Nanobody mutations against an Enterococcus faecalis EF0163 family protein

The starting design was a 118-residue nanobody set against an EF0163 family protein, possibly a single domain of it. All structures were modelled, and each effect described here rests on a computed assessment of the interface, not on an experiment.

Target: TDFSLSESDSKAFSEERTRDTVSETTETSVKEMKVNNKELLQSFGEAYANYSSINDRNEKLKKLMTAECIKKNGIDVKTAVQLSSEGNVETVYQSGDNKYAVILTCKQSGRTIRVLLLASVKDGKISEMTYNTIKQEY

Starting design: QVQLVEYGGGSVQAGGYLRLSCVASGSISSINAMGWYRQAPGKERELVASIDSDDFPLYADSVKGRFTISRDNAKNTVYLQMNSLKPEDTAVYYCAASEGSVGTANYWGQGTQVTVSS

Predicted structure:
Amino acid sequence: TDFSLSESDSKAFSEERTRDTVSETTETSVKEMKVNNKELLQSFGEAYANYSSINDRNEKLKKLMTAECIKKNGIDVKTAVQLSSEGNVETVYQSGDNKYAVILTCKQSGRTIRVLLLASVKDGKISEMTYNTIKQEY
Amino acid sequence: QVQLVEYGGGSVQAGGYLRLSCVASGSISSINAMGWYRQAPGKERELVASIDSDDFPLYADSVKGRFTISRDNAKNTVYLQMNSLKPEDTAVYYCAASEGSVGTANYWGQGTQVTVSS
Repeated sequence: TDFSLSESDSKAFSEERTRDTVSETTETSVKEMKVNNKELLQSFGEAYANYSSINDRNEKLKKLMTAECIKKNGIDVKTAVQLSSEGNVETVYQSGDNKYAVILTCKQSGRTIRVLLLASVKDGKISEMTYNTIKQEY
Repeated sequence: QVQLVEYGGGSVQAGGYLRLSCVASGSISSINAMGWYRQAPGKERELVASIDSDDFPLYADSVKGRFTISRDNAKNTVYLQMNSLKPEDTAVYYCAASEGSVGTANYWGQGTQVTVSS
């Protein structure tokens, strides 16, 4: 819900704001939510880019998704296929209200792929998503 | 929505072969991968083979070298050639289509039985 952790950007001010016991609790709630959603999308992209098996990936993704998103995307299926992935999230950006885009690159089975994830967030979890490979020239 | 229809199941002796096909129709422009899963009695459904939009195939270790997945984009059809069949390949085989990465599935066919007798 709301937000939990806090903080970082607002520390930049050392000027004087009132100093003291101000109600230091209030100023961060909207900003903290936006930071937490970007952290969520960073974690979601990391789970898509880095895993030791498809089952490992799917277990990590489920922790970050709503139940409906898990079912719609078939994340709760087991697989015997051996596939690992090693990669990086290149960028997370906000594309609209509660809507985000993640670009990642990973290497799987000797092949490099680049992926665009588009996602919506609801209550701190991925509630909708799409997955697209970004094609290079043939 | 996407509909998937499987063809080609049946009964065969060990060492034999079958070819499955799966025709996709409907709103298929968002499909990133198609594949085959199977479910033997008393077991969980498992991915057998998949093929992505770049025609890159993946296989379960138990079928590598015996099964080949392929796709005809013009016909929106995915094939599974199953050679050197073994009794442990007996299962219901399901076509699946994914709008996400391999190992996920958004749409399923009704399944087709493959029975391999010794």

Residues are numbered sequentially along each chain, not by an antibody scheme. CDR3 lay along target helix residues I54, R57 and N58 and the stretch from K72 to I75, hydrogen-bonding largely through its backbone. In CDR2, D52 and D54 formed salt bridges with target R111. CDR2 and the framework also covered the target loop from V77 to L83, while N32 in CDR1 bonded to the backbone of target Y131.

1. Y59M+G103M. Y59 in CDR2 grazed target V81, and the backbone of G103 in CDR3 bonded to target N58. The mutant was predicted to bind much more weakly and was dropped. It had no reliable pose. Glycine allows close backbone approaches that a side chain might block, though neither mutation was tested alone.

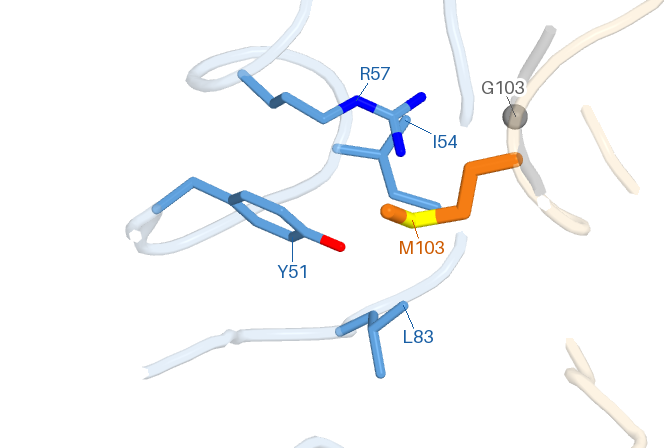
G103M laid onto the earlier pose near target Y51, I54, R57 and L83, with the old side chain gray, the new one orange and target residues blue. In every panel, a dashed line is a polar contact in that particular model; only those that persist from model to model count as bonds in the text.

2. D54E+Y59I. D54 formed salt bridges with target R111 and K135, while Y59 had only its marginal contact. Predicted binding was about the same, and the starting design was kept. E54 only brushed R111, I59 made no lasting contact, and framework A60 left target A80. The contacts do not explain why losing the salt bridges cost so little.

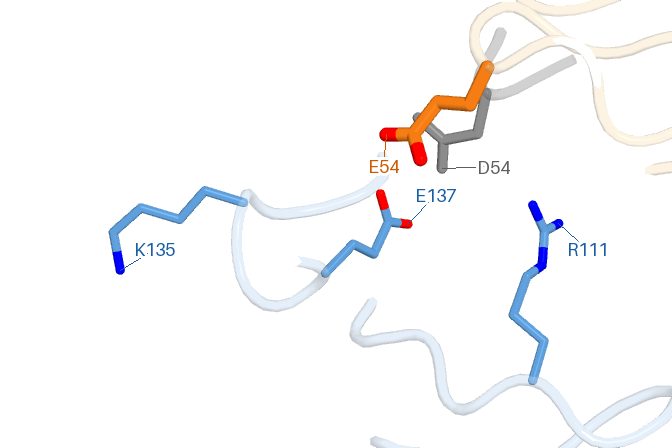
D54E beside target R111, K135 and E137.

3. S101L+A105T. In CDR3, S101 hydrogen-bonded to target R57 and rested on target Y131, and A105 shared a backbone hydrogen bond with target G74. This pair was predicted to bind more weakly and was set aside. L101 packed against target Y48, T105 hardly reached G74, and the nanobody shifted, losing contacts with target Y131, K135 and S109. Leucine may have been too large to sit where serine had.

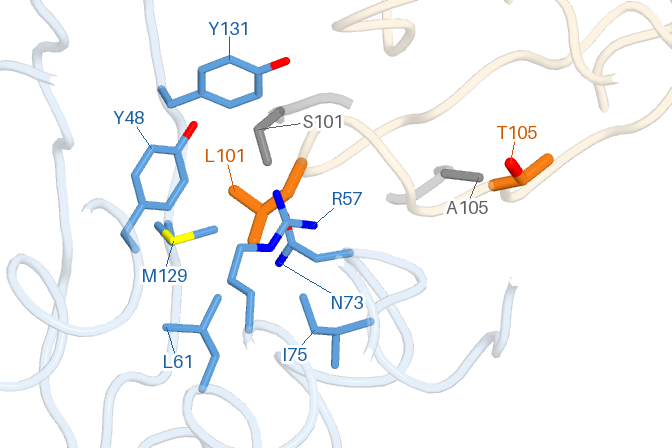
S101L+A105T among target Y48, R57, N73, I75 and Y131.

4. S101R+G103R. These mutations replaced the serine against target R57 and Y131 and the glycine bonded to target N58. Much weaker binding was predicted, so neither was kept. The model could not place the nanobody with confidence. Long, positive side chains near R57 could have brought both crowding and repulsion.

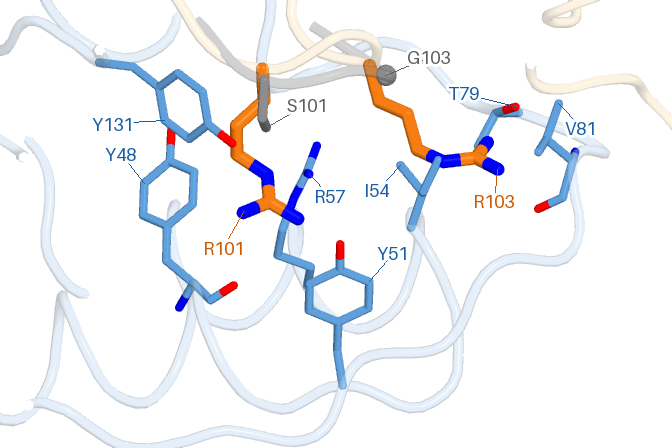
S101R+G103R laid onto the earlier pose near target Y48, I54, R57 and Y131.

5. L58F+G100R. L58 in CDR2 packed against target V81 and L83, and G100 in CDR3 lightly touched target Y131. The mutant was predicted to bind far more weakly and went no further. No dependable pose emerged. Both replacements added bulk, and either could have disturbed a close fit.

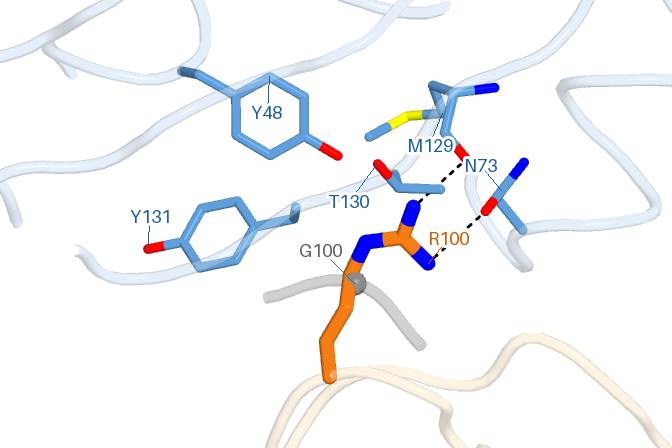
G100R near target Y48, N73, M129 and Y131.

6. S53Q+D54T. S53 in CDR2 skimmed target K135, next to the salt bridges from D54 to target R111 and K135. The prediction was for weaker binding, and the starting design stayed. Q53 found no stable partner, while T54 hydrogen-bonded to R111. Since glutamate had been tolerated at 54, losing the negative charge may have mattered more than losing the exact contacts.

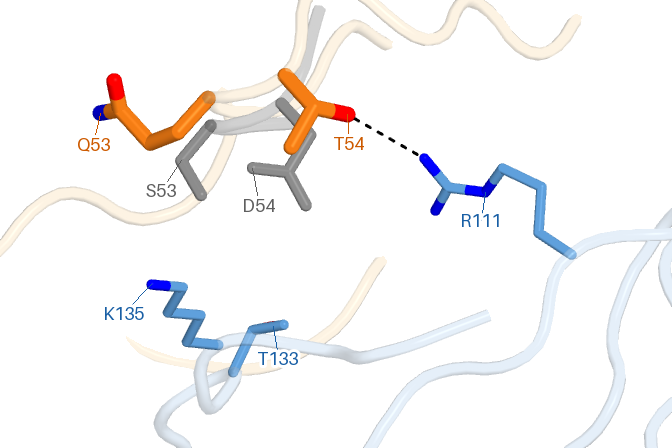
S53Q+D54T beside target R111, T133 and K135.

7. G100T+A105L. G100 had slight contact with target Y131, and the A105 backbone bonded to target G74. This mutant was discarded, as it was predicted to bind much more weakly. Its placement was uncertain. Branched threonine may not have suited a turn built around glycine, although leucine's share was unknown.

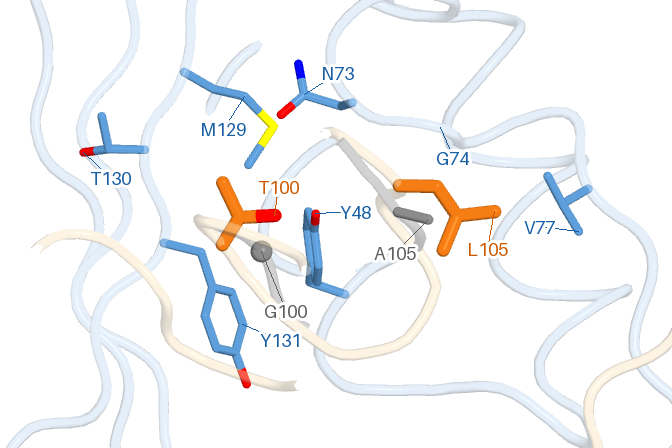
G100T+A105L laid onto the earlier pose near target Y48, G74, V77 and Y131.

8. G103I+T104N. G103 supplied the backbone bond to target N58, and its neighbor T104 packed against target I75. Predicted binding was far weaker, and both mutations were dropped. There was no trustworthy pose. Isoleucine could have crowded the helix, while asparagine lacks the methyl group that threonine can offer a nonpolar partner.

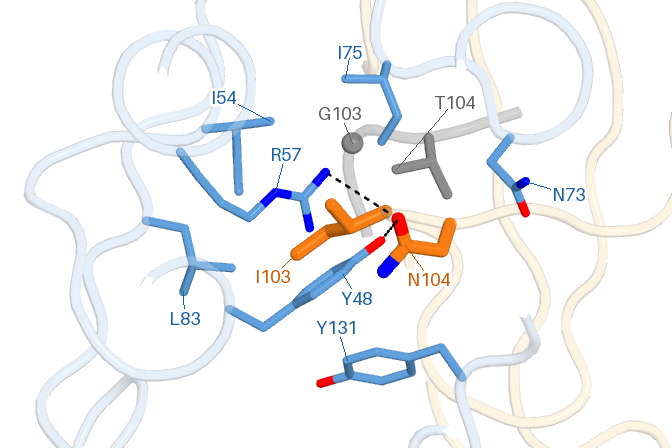
G103I+T104N near target I54, R57, N73 and I75.

9. L58I+T104N. Both original residues met nonpolar side chains, L58 at target V81 and L83 and T104 at target I75. The pair was predicted to bind much more weakly and was not retained. Again no pose was convincing. The recurrence cast suspicion on T104N, but isoleucine's different branching could also have spoiled the fit at 58.

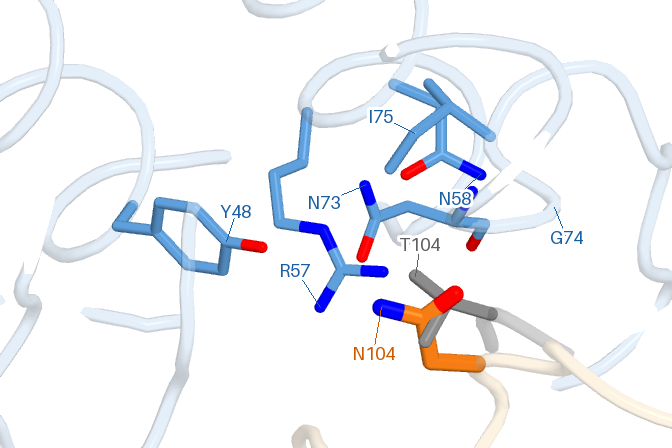
T104N laid onto the earlier pose near target R57, N58, G74 and I75.

10. F56Y+E99T. F56 in CDR2 lay against target S109 and R111, and E99 in CDR3 grazed target Y131. The mutant was predicted to bind more tightly and became the working design. Y56 kept the packing and added a hydrogen bond to the S109 backbone, while T99 stayed peripheral. N106 gained contact with target N73, and framework contacts with target V77, T79 and A80 were lost. Tyrosine's hydroxyl plausibly suited this polar patch, though removing the charge at 99 may have contributed.

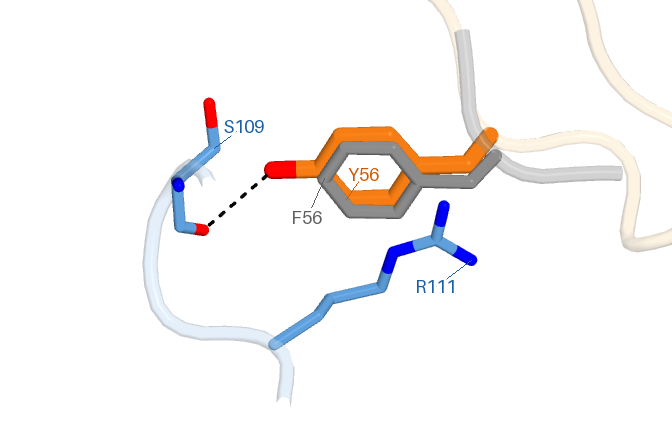
F56Y against target S109 and R111.

11. A33V+S101A. A33 in CDR1 had no consistent target contact, whereas S101 bonded to target R57 and touched target Y131. Much tighter binding was predicted, and both mutations joined the working design. V33 still made no regular contact, but A101 packed against target Y48 and Y131. Framework Y37 regained target V77, and Y56 lost its bond to the target S109 backbone. Given the leucine and arginine results, a small nonpolar group seemed to suit these tyrosines, although V33 could have helped indirectly.

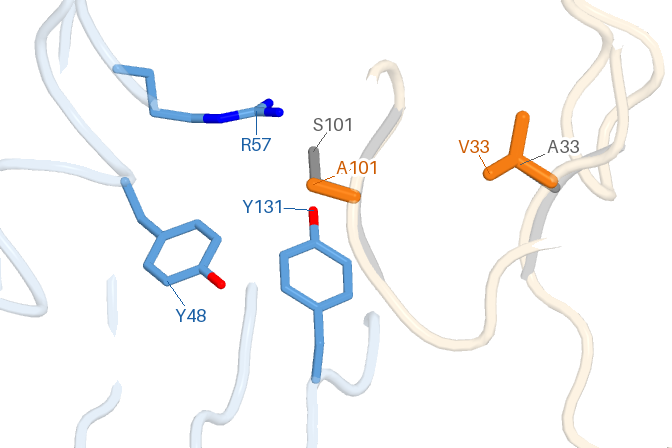
A33V+S101A, with target Y48, R57 and Y131.

12. A105N+N106E. A105 bonded to the target G74 backbone, while N106 bonded to the target K72 backbone and packed against target N73. Compared with the working design, the mutant was predicted to bind more weakly, so it was dropped. N105 made backbone bonds with both N73 and G74, but E106 scarcely reached K72. Elsewhere, D54 gained a salt bridge to target R111 and V102 met target I54, while N32 lost target Y131. Glutamate cannot donate a hydrogen bond as asparagine's amide can, which may have outweighed the gains.

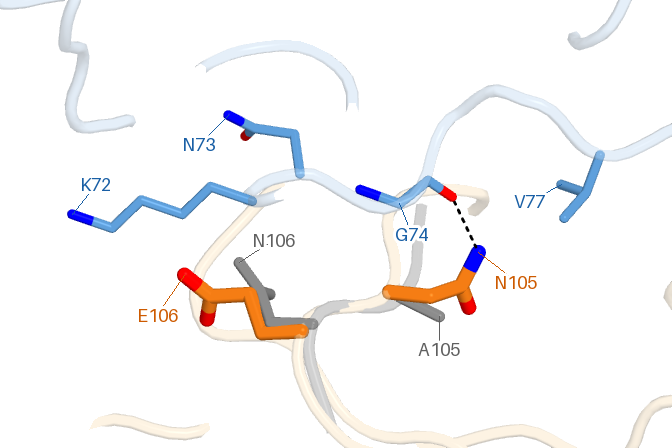
A105N+N106E along target K72, N73, G74 and V77.

13. G103L+A105S. Both positions bonded through their backbones, G103 to target N58 and A105 to target G74. The mutant was predicted to bind far more weakly, leaving the working design unchanged. It yielded no credible pose, like every other mutant that replaced G103, suggesting that this position had no room for a bulky side chain.

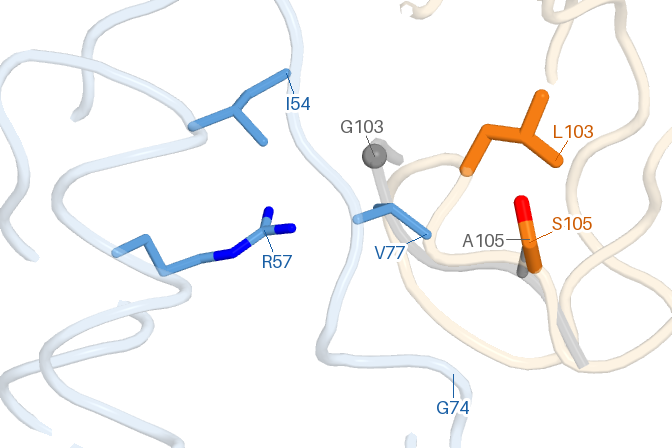
G103L+A105S laid onto the earlier pose near target I54, R57, G74 and V77.

14. G100S+V102Y. G100 brushed target Y131, and the V102 backbone bonded to target R57. Predicted binding weakened sharply, and the pair was rejected. S100 bonded to target Y48 and packed against Y131, while Y102 kept the R57 bond and reached target L83. These added contacts do not account for the decline. Every G100 replacement had fared badly, so the loop may have needed glycine's flexibility.

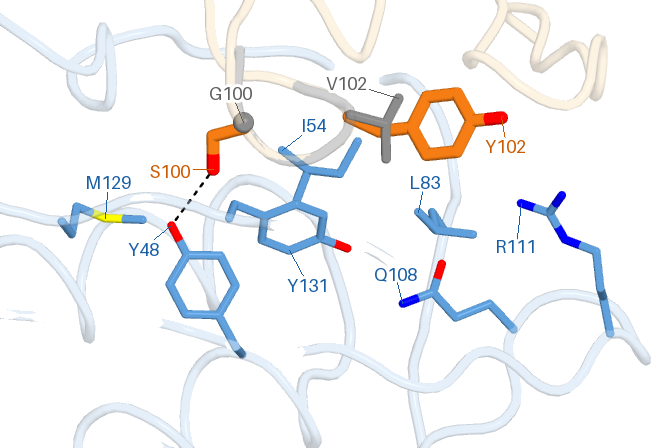
G100S+V102Y among target Y48, I54, L83 and Y131.

15. V102Q+A105F. The V102 backbone bonded to target R57, and that of A105 to target G74. This mutant was predicted to bind more tightly and became the working design. Q102 and F105 preserved both bonds, while Y37 lost target V77. The contacts left the gain unexplained, but bulk at 105 was evidently tolerable in this setting.

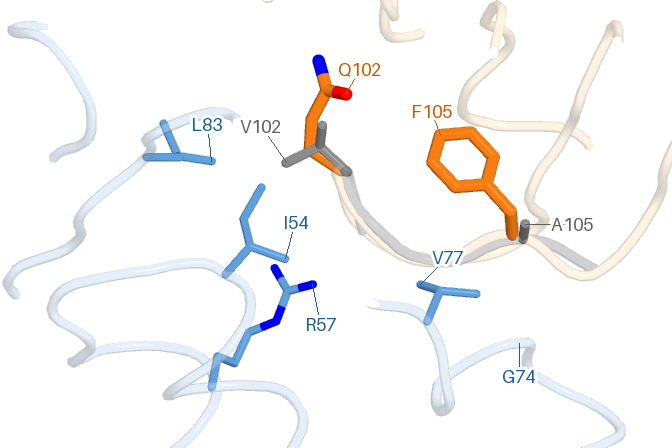
V102Q+A105F near target I54, R57, G74, V77 and L83.

The best design carried A33V+F56Y+E99T+S101A+V102Q+A105F. It had a confidently modelled interface and was predicted to bind much more tightly than the starting design.

Final design: QVQLVEYGGGSVQAGGYLRLSCVASGSISSINVMGWYRQAPGKERELVASIDSDDYPLYADSVKGRFTISRDNAKNTVYLQMNSLKPEDTAVYYCAASTGAQGTFNYWGQGTQVTVSS

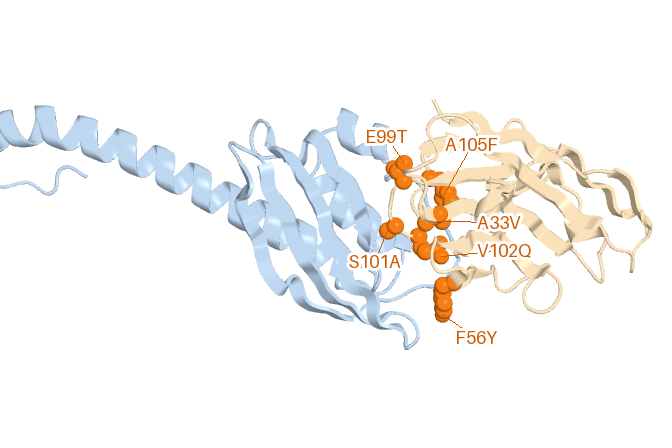
The final complex, with the target pale blue, the nanobody pale orange and side chains that differ from the start as orange spheres.

The predictions favored a CDR3 whose backbone at 102, 103 and 105 could bond to target R57, N58 and G74. Within that loop they favored glycine at 100 and 103, alanine at 101 against target Y131, threonine at 104 against target I75, and asparagine at 106 beside target K72 and N73. Glutamine at 102 and phenylalanine at 105 did well together. Outside CDR3, the preferred design had acidic residues at 52 and 54 facing the target's R111 and K135 patch, tyrosine at 56 against target S109 and R111, and leucines at 47 and 58 on the target loop around V81.

Because mutations came in pairs, individual preferences remained inferences. The predictions argued against replacing either CDR3 glycine, putting a large residue at 101, changing L58, removing the charge at 54, or introducing asparagine at 104 or glutamate at 106.